Client: Which surface does this minibinder cover on its target, the bacterial large ribosomal subunit protein uL18?

Target: MSKTAQKSVLRERRKKRIRKKIGGGTSERPRLSVFRSDMHVYAQVIDDLNGVTLASVSSFERGNHRRANVEVCQELGKTLAERCKAKNIGAVVFDKNGFAYHGRVKALADGARDGGLQF

Starting binder: NEEIERAIRRLADAAKGKPPKPGREVFRIVRREVDRLDLDLSDREKDDIAMRVVDLMAGEAVEETERRAAEAAQ

This is the structural model for those sequences.
Amino acid sequence: MSKTAQKSVLRERRKKRIRKKIGGGTSERPRLSVFRSDMHVYAQVIDDLNGVTLASVSSFERGNHRRANVEVCQELGKTLAERCKAKNIGAVVFDKNGFAYHGRVKALADGARDGGLQF
Amino acid sequence: NEEIERAIRRLADAAKGKPPKPGREVFRIVRREVDRLDLDLSDREKDDIAMRVVDLMAGEAVEETERRAAEAAQ
Repeated sequence: MSKTAQKSVLRERRKKRIRKKIGGGTSERPRLSVFRSDMHVYAQVIDDLNGVTLASVSSFERGNHRRANVEVCQELGKTLAERCKAKNIGAVVFDKNGFAYHGRVKALADGARDGGLQF
Repeated sequence: NEEIERAIRRLADAAKGKPPKPGREVFRIVRREVDRLDLDLSDREKDDIAMRVVDLMAGEAVEETERRAAEAAQ
């Protein structure tokens, strides 16, 4: 098993543990789910109870193939919060999907809080 | 490049009308489908392709939700 395959397995184990602790998103408090790769970040706000996606943002919205940095992620967080406000979503459950809470993931969360989302 | 772009669109289109269940490991599922294409790509490149597919799927899911809300408001 390659080192890349081992990293993928370890990340999946971490994600499962976090989801058990947080629980699923609801209509009143949907789940803000964040994913990242080396180059890009995306986030979506999910009503797990009804099986719908209420809002999303990604670094692909910038039309730039360059790496999404902390500043871009903070701006995306604010944009996500604005989209949530437009749909009367004020509170979410944060799901970082096993990623460490720092860097671009933290920046997206900080931007979302700056935009008014409670979590 | 063109083969990759067609594959991205095909994977996103296969999810049309039925968004993947939210809160599950959608990225891992999509990445497994990218691996099945057996393209000569690095893990980094495959991750980026999967991210593009997931992003397209999420955008389409949001548009569907907005369309239904607009119809209900009429």

Consultant: It covers the face of a beta sheet and the neighbouring loops, mainly with its third helix. All structures and outcomes here are computed predictions, plausible but not verified by measurement.

Client: Take G to H at position 23, in binder helix 2, where glycine grazes target R31 and I46. Harmful or helpful?

Consultant: Harmful, by prediction. The variant has no reliable placement on the target, perhaps because the rigid ring is hard to accommodate.

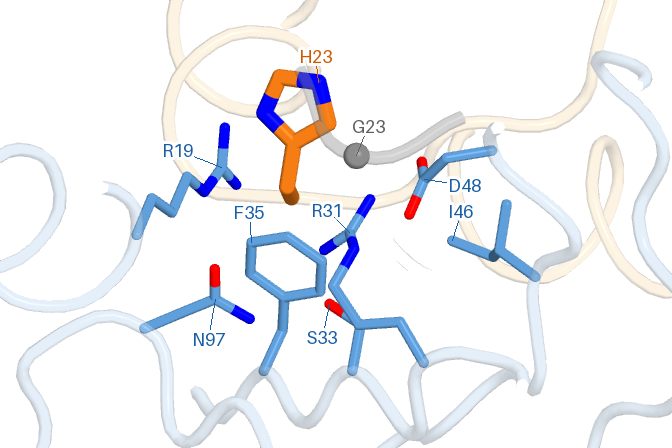
G (gray) to H (orange) at position 23, overlaid on the earlier pose, with target R31, F35 and I46 in blue. These views use one predicted model apiece and draw its polar contacts as dashes; a bond that most other predictions lack is treated as absent in the text.

Client: Binder R52, in helix 3, rests against target F60. Where does R to K at position 52 land relative to the baseline, the best design so far?

Consultant: On par in predicted binding. Lysine also meets F60, plausibly because it is similarly long and positive. Arginine stays.

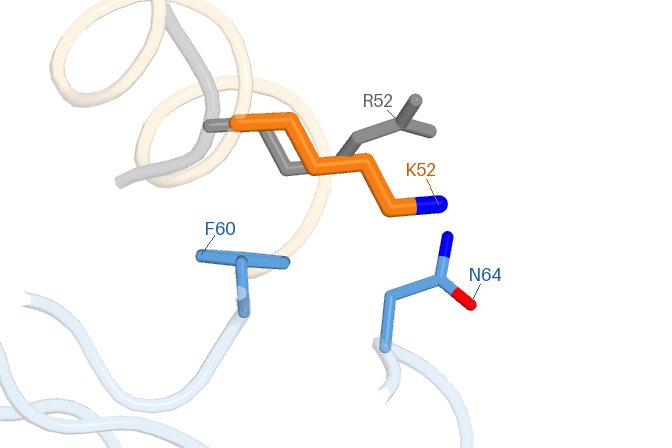
R to K at position 52, with target F60 and N64.

Client: Binder D55, in helix 3, hydrogen-bonds to target S58 and touches F60. True or false: D to T at position 55 beats the baseline.

Consultant: True, as modelled, and it is carried forward. Threonine lies against both residues without the hydrogen bond. Removing a charge beside an aromatic ring may outweigh that loss.

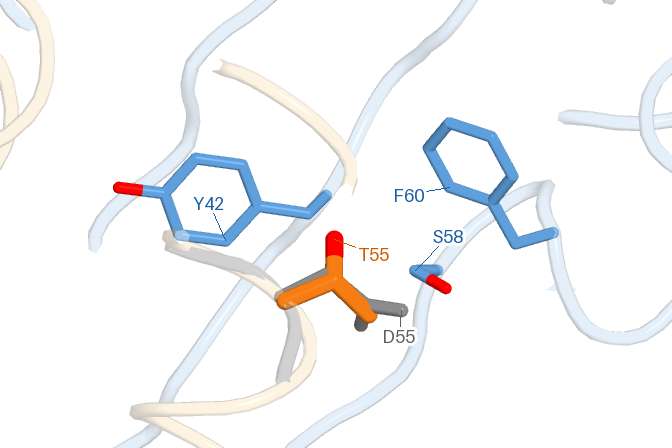
D to T at position 55, with target Y42, S58 and F60.

Client: And T to A at position 55, trimming that side chain against target S58 and F60? Is binding up, down or flat?

Consultant: Predicted to go up, so alanine joins the baseline. It keeps F60 and gives up S58. A small, helix-friendly residue probably seats the helix more comfortably.

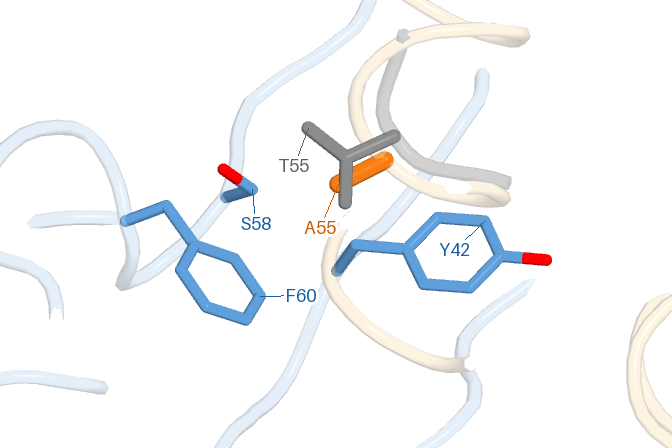
T to A at position 55, with target Y42, S58 and F60.

Client: Binder G23 now brushes target S33, F35, Y42 and N97. Does G to N at position 23 help or harm?

Consultant: Neither, in the prediction, so glycine remains. Asparagine only skims F35, Y42 and N97, and may be too short to place its amide usefully.

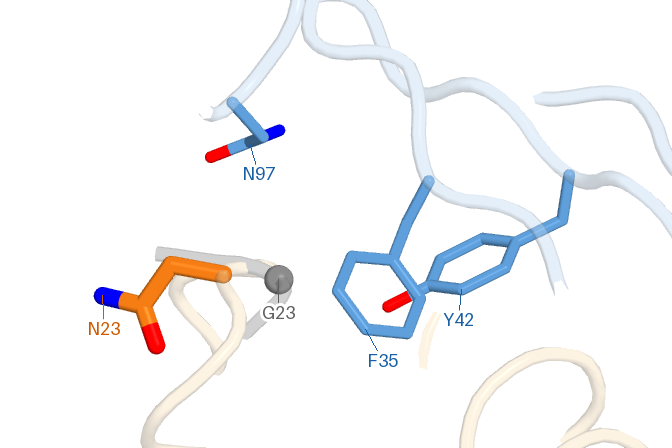
G to N at position 23, with target F35, Y42 and N97.

Client: Binder P20, in a loop, leans on target I46, G51 and V52. Where does P to V at position 20 rank?

Consultant: Level with the baseline, as computed. Valine makes only glancing contact with target Q44, I46 and T53, suggesting that this loop's exact packing matters little. Proline is kept.

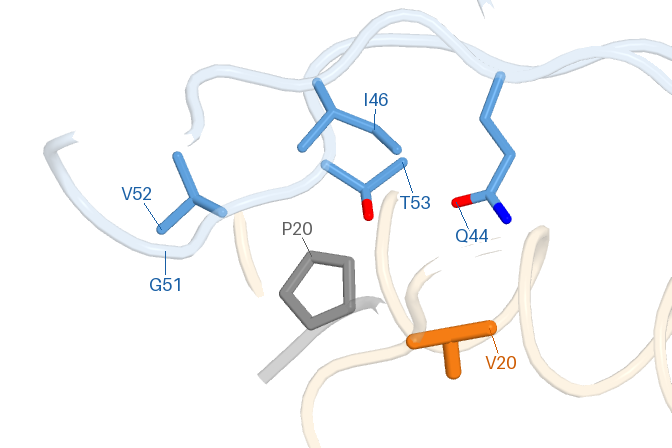
P to V at position 20, with target Q44, I46, G51, V52 and T53.

Client: True or false: G to Q at position 23, replacing the glycine that skims target S33, F35, Y42 and N97, outperforms the baseline.

Consultant: True, by prediction, and it becomes the baseline. Glutamine hydrogen-bonds to the backbone of target S33, V34 and Y42 and the side chains of S33 and N97, while nestling against S33, F35 and Y42. One carbon longer than asparagine, it apparently reaches partners the shorter amide cannot.

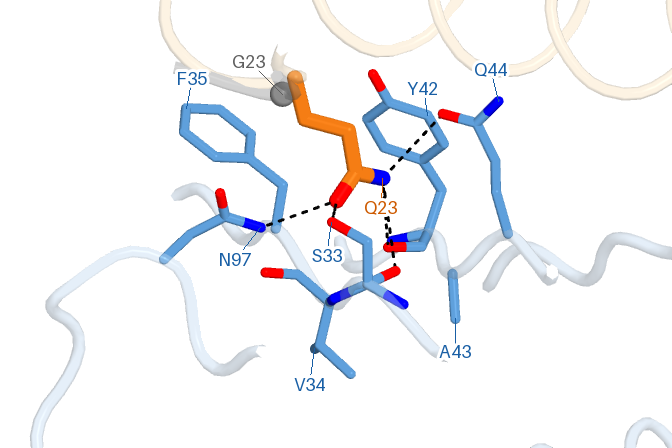
G to Q at position 23, with target S33, V34, F35, Y42 and N97.

Client: Binder R52 now touches target F60 and N64. Up, down or flat after R to L at position 52?

Consultant: Predicted binding goes sharply down. Leucine keeps F60 but loses N64, the binder shifts, and its A55 and A58 leave target Y42. Since lysine is tolerated, length or positive charge seems to matter.

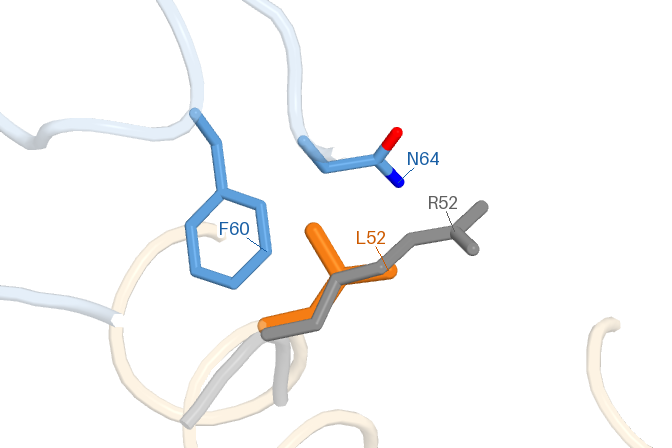
R to L at position 52, with target F60 and N64.

Client: Binder T65, in helix 3, touches target V52 and hydrogen-bonds to the T53 backbone. Is T to G at position 65 harmful or helpful?

Consultant: Very harmful, as modelled. Glycine holds no lasting contact, and binder Q23 loses its backbone bonds to target S33 and V34. Losing an anchor and loosening the helix could unsettle distant contacts.

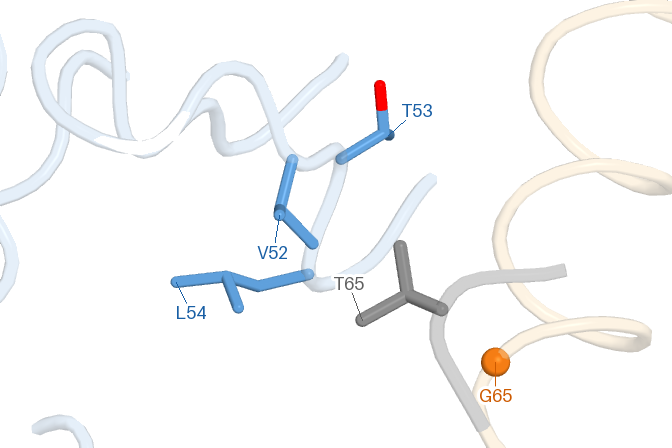
T to G at position 65, with target V52, T53 and L54.

Client: Binder V62, in helix 3, sits on the target strand from T53 to S56. Where does V to Y at position 62 land?

Consultant: Below the baseline in the prediction. Tyrosine trades target T53 for R83, while binder A61 picks up T53. Binder Q23 loses its backbone bonds to target S33 and V34, and binder R24 its bond to target N97. The larger ring may nudge the binder out of alignment.

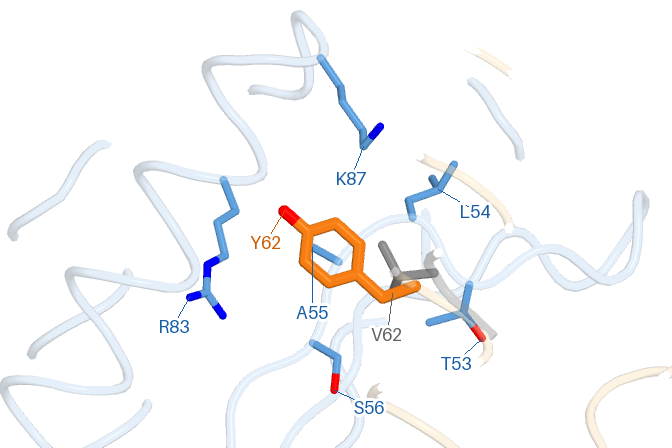
V to Y at position 62, with target T53 to S56, R83 and K87.

Client: True or false: T to D at position 65, changing the threonine that meets target V52 and the T53 backbone, improves binding.

Consultant: False, it is expected to do far worse. No dependable pose emerges, so contacts cannot explain it. One possibility is that charged aspartate cannot donate a hydrogen bond as threonine's hydroxyl can.

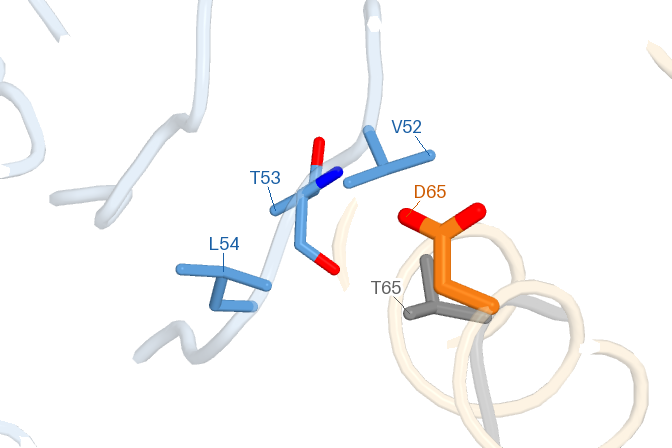
T to D at position 65, overlaid on the earlier pose, with target V52, T53 and L54.

Client: Binder V26, in helix 2, has no consistent contact with the target. Up, down or flat for V to Q at position 26?

Consultant: Up, as computed, and the mutation is carried forward. Glutamine makes no consistent contact either, so the interface offers no explanation. Its greater preference for helices might contribute.

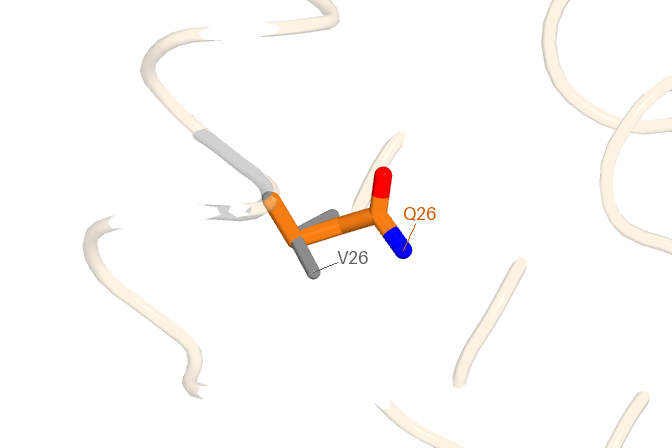
V to Q at position 26, with no target residue close enough to show.

Client: Binder Q23 bonds to target S33, V34, Y42 and N97. Does Q to Y at position 23 help or harm?

Consultant: The predicted harm is large, and the binder's placement becomes uncertain. Together with histidine, this suggests the site suits a slender, flexible side chain better than a ring.

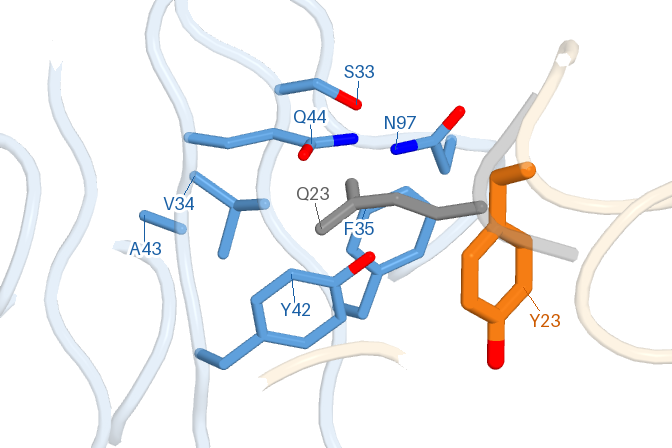
Q to Y at position 23, with target S33, V34, F35, Y42 and N97.

Client: Binder R24, in helix 2, lies against target F35 and hydrogen-bonds to the N97 backbone. Where does R to V at position 24 stand?

Consultant: On par, as modelled, so arginine stays. Valine touches both residues without that bond, while binder Q23 gains one to the target F35 backbone, which may compensate.

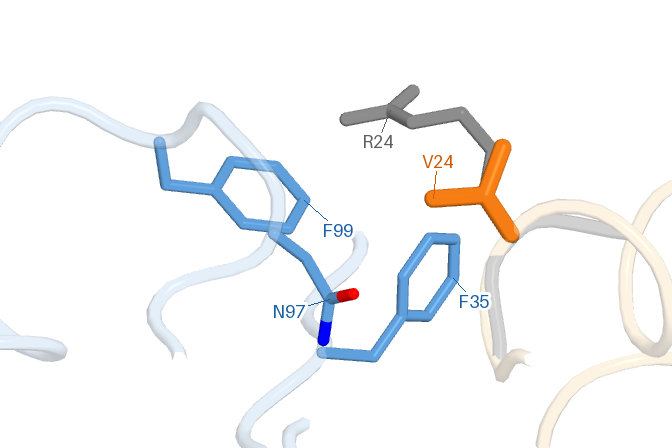
R to V at position 24, with target F35, N97 and F99.

Client: Binder A55 now contacts target Y42 and F60. True or false: A to I at position 55 beats the baseline.

Consultant: False, it is predicted to fall far short. Isoleucine adds target S58, but binder Q23 loses its bond to the target Y42 backbone, and binder M51 loses target V41. Binder D48 exchanges contact with target M39 for a hydrogen bond to H40. The bulk probably wedges the helix out of position.

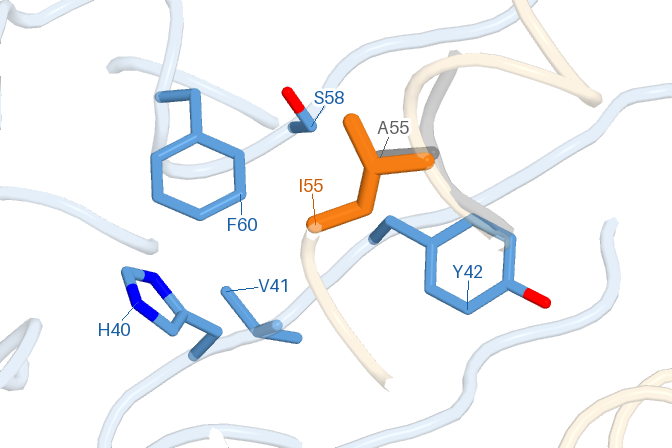
A to I at position 55, with target H40, V41, Y42, S58 and F60.

Client: Binder F27, in helix 2, presses on target F35. Up, down or flat with F to I at position 27?

Consultant: Steeply down, by prediction. Isoleucine touches target F35 and Y42. Binder Q23 gains a bond to the Y42 side chain but loses those to the target V34 and Y42 backbone, and binder R44 leaves target M39. The aromatic pairing may help hold helix 2 in place.

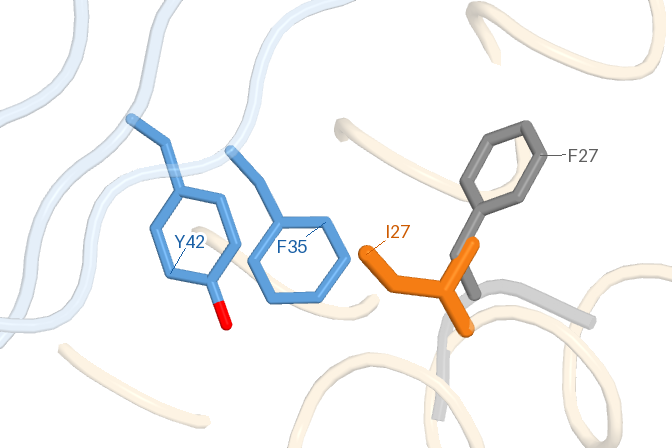
F to I at position 27, with target F35 and Y42.

Client: Is R to S at position 24, replacing the arginine on target F35 and N97, harmful or helpful?

Consultant: Roughly neutral, as computed, and the baseline stands. Serine merely grazes F35. As with valine, arginine's contacts appear dispensable.

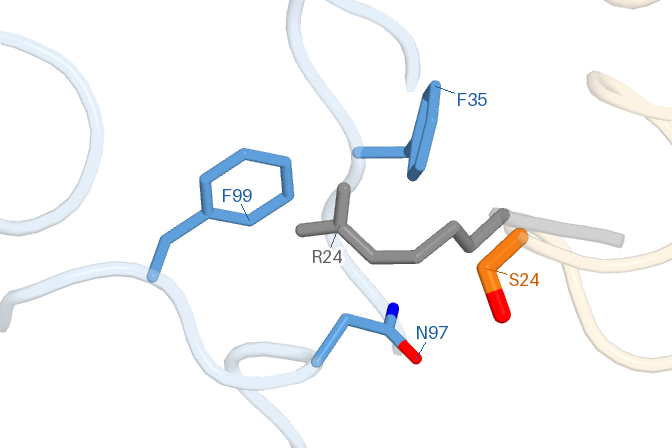
R to S at position 24, with target F35, N97 and F99.

Client: Which design is best overall?

Consultant: The one carrying G to Q at position 23, V to Q at position 26 and D to A at position 55. It is predicted to bind far better than the start, with a confidently modelled interface.

Final binder: NEEIERAIRRLADAAKGKPPKPQREQFRIVRREVDRLDLDLSDREKDDIAMRVVALMAGEAVEETERRAAEAAQ

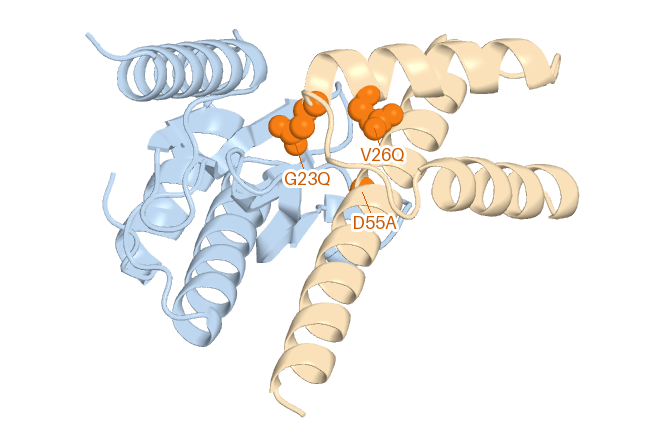
The final complex, with the target pale blue, the binder pale orange and the mutated side chains as orange spheres.

Client: So what does this target want from a binder?

Consultant: The predictions favor hydrogen bonds to the target's strand backbone, from glutamine at binder position 23 and threonine at 65. Around target F35, Y42 and F60, they favor phenylalanine at binder position 27, a long, positive side chain at 52 and a small alanine at 55. Compact valine suits 62, and glutamine suits 26, away from the interface. Binder M51 contacts the target broadly and binder E66 forms a salt bridge with target K87, though no variant tests either. Binder positions 20 and 24 look tolerant.

The predictions argue against rings at binder positions 23 and 62, isoleucine at 27, leucine at 52, bulk or negative charge at 55, and glycine or aspartate at 65.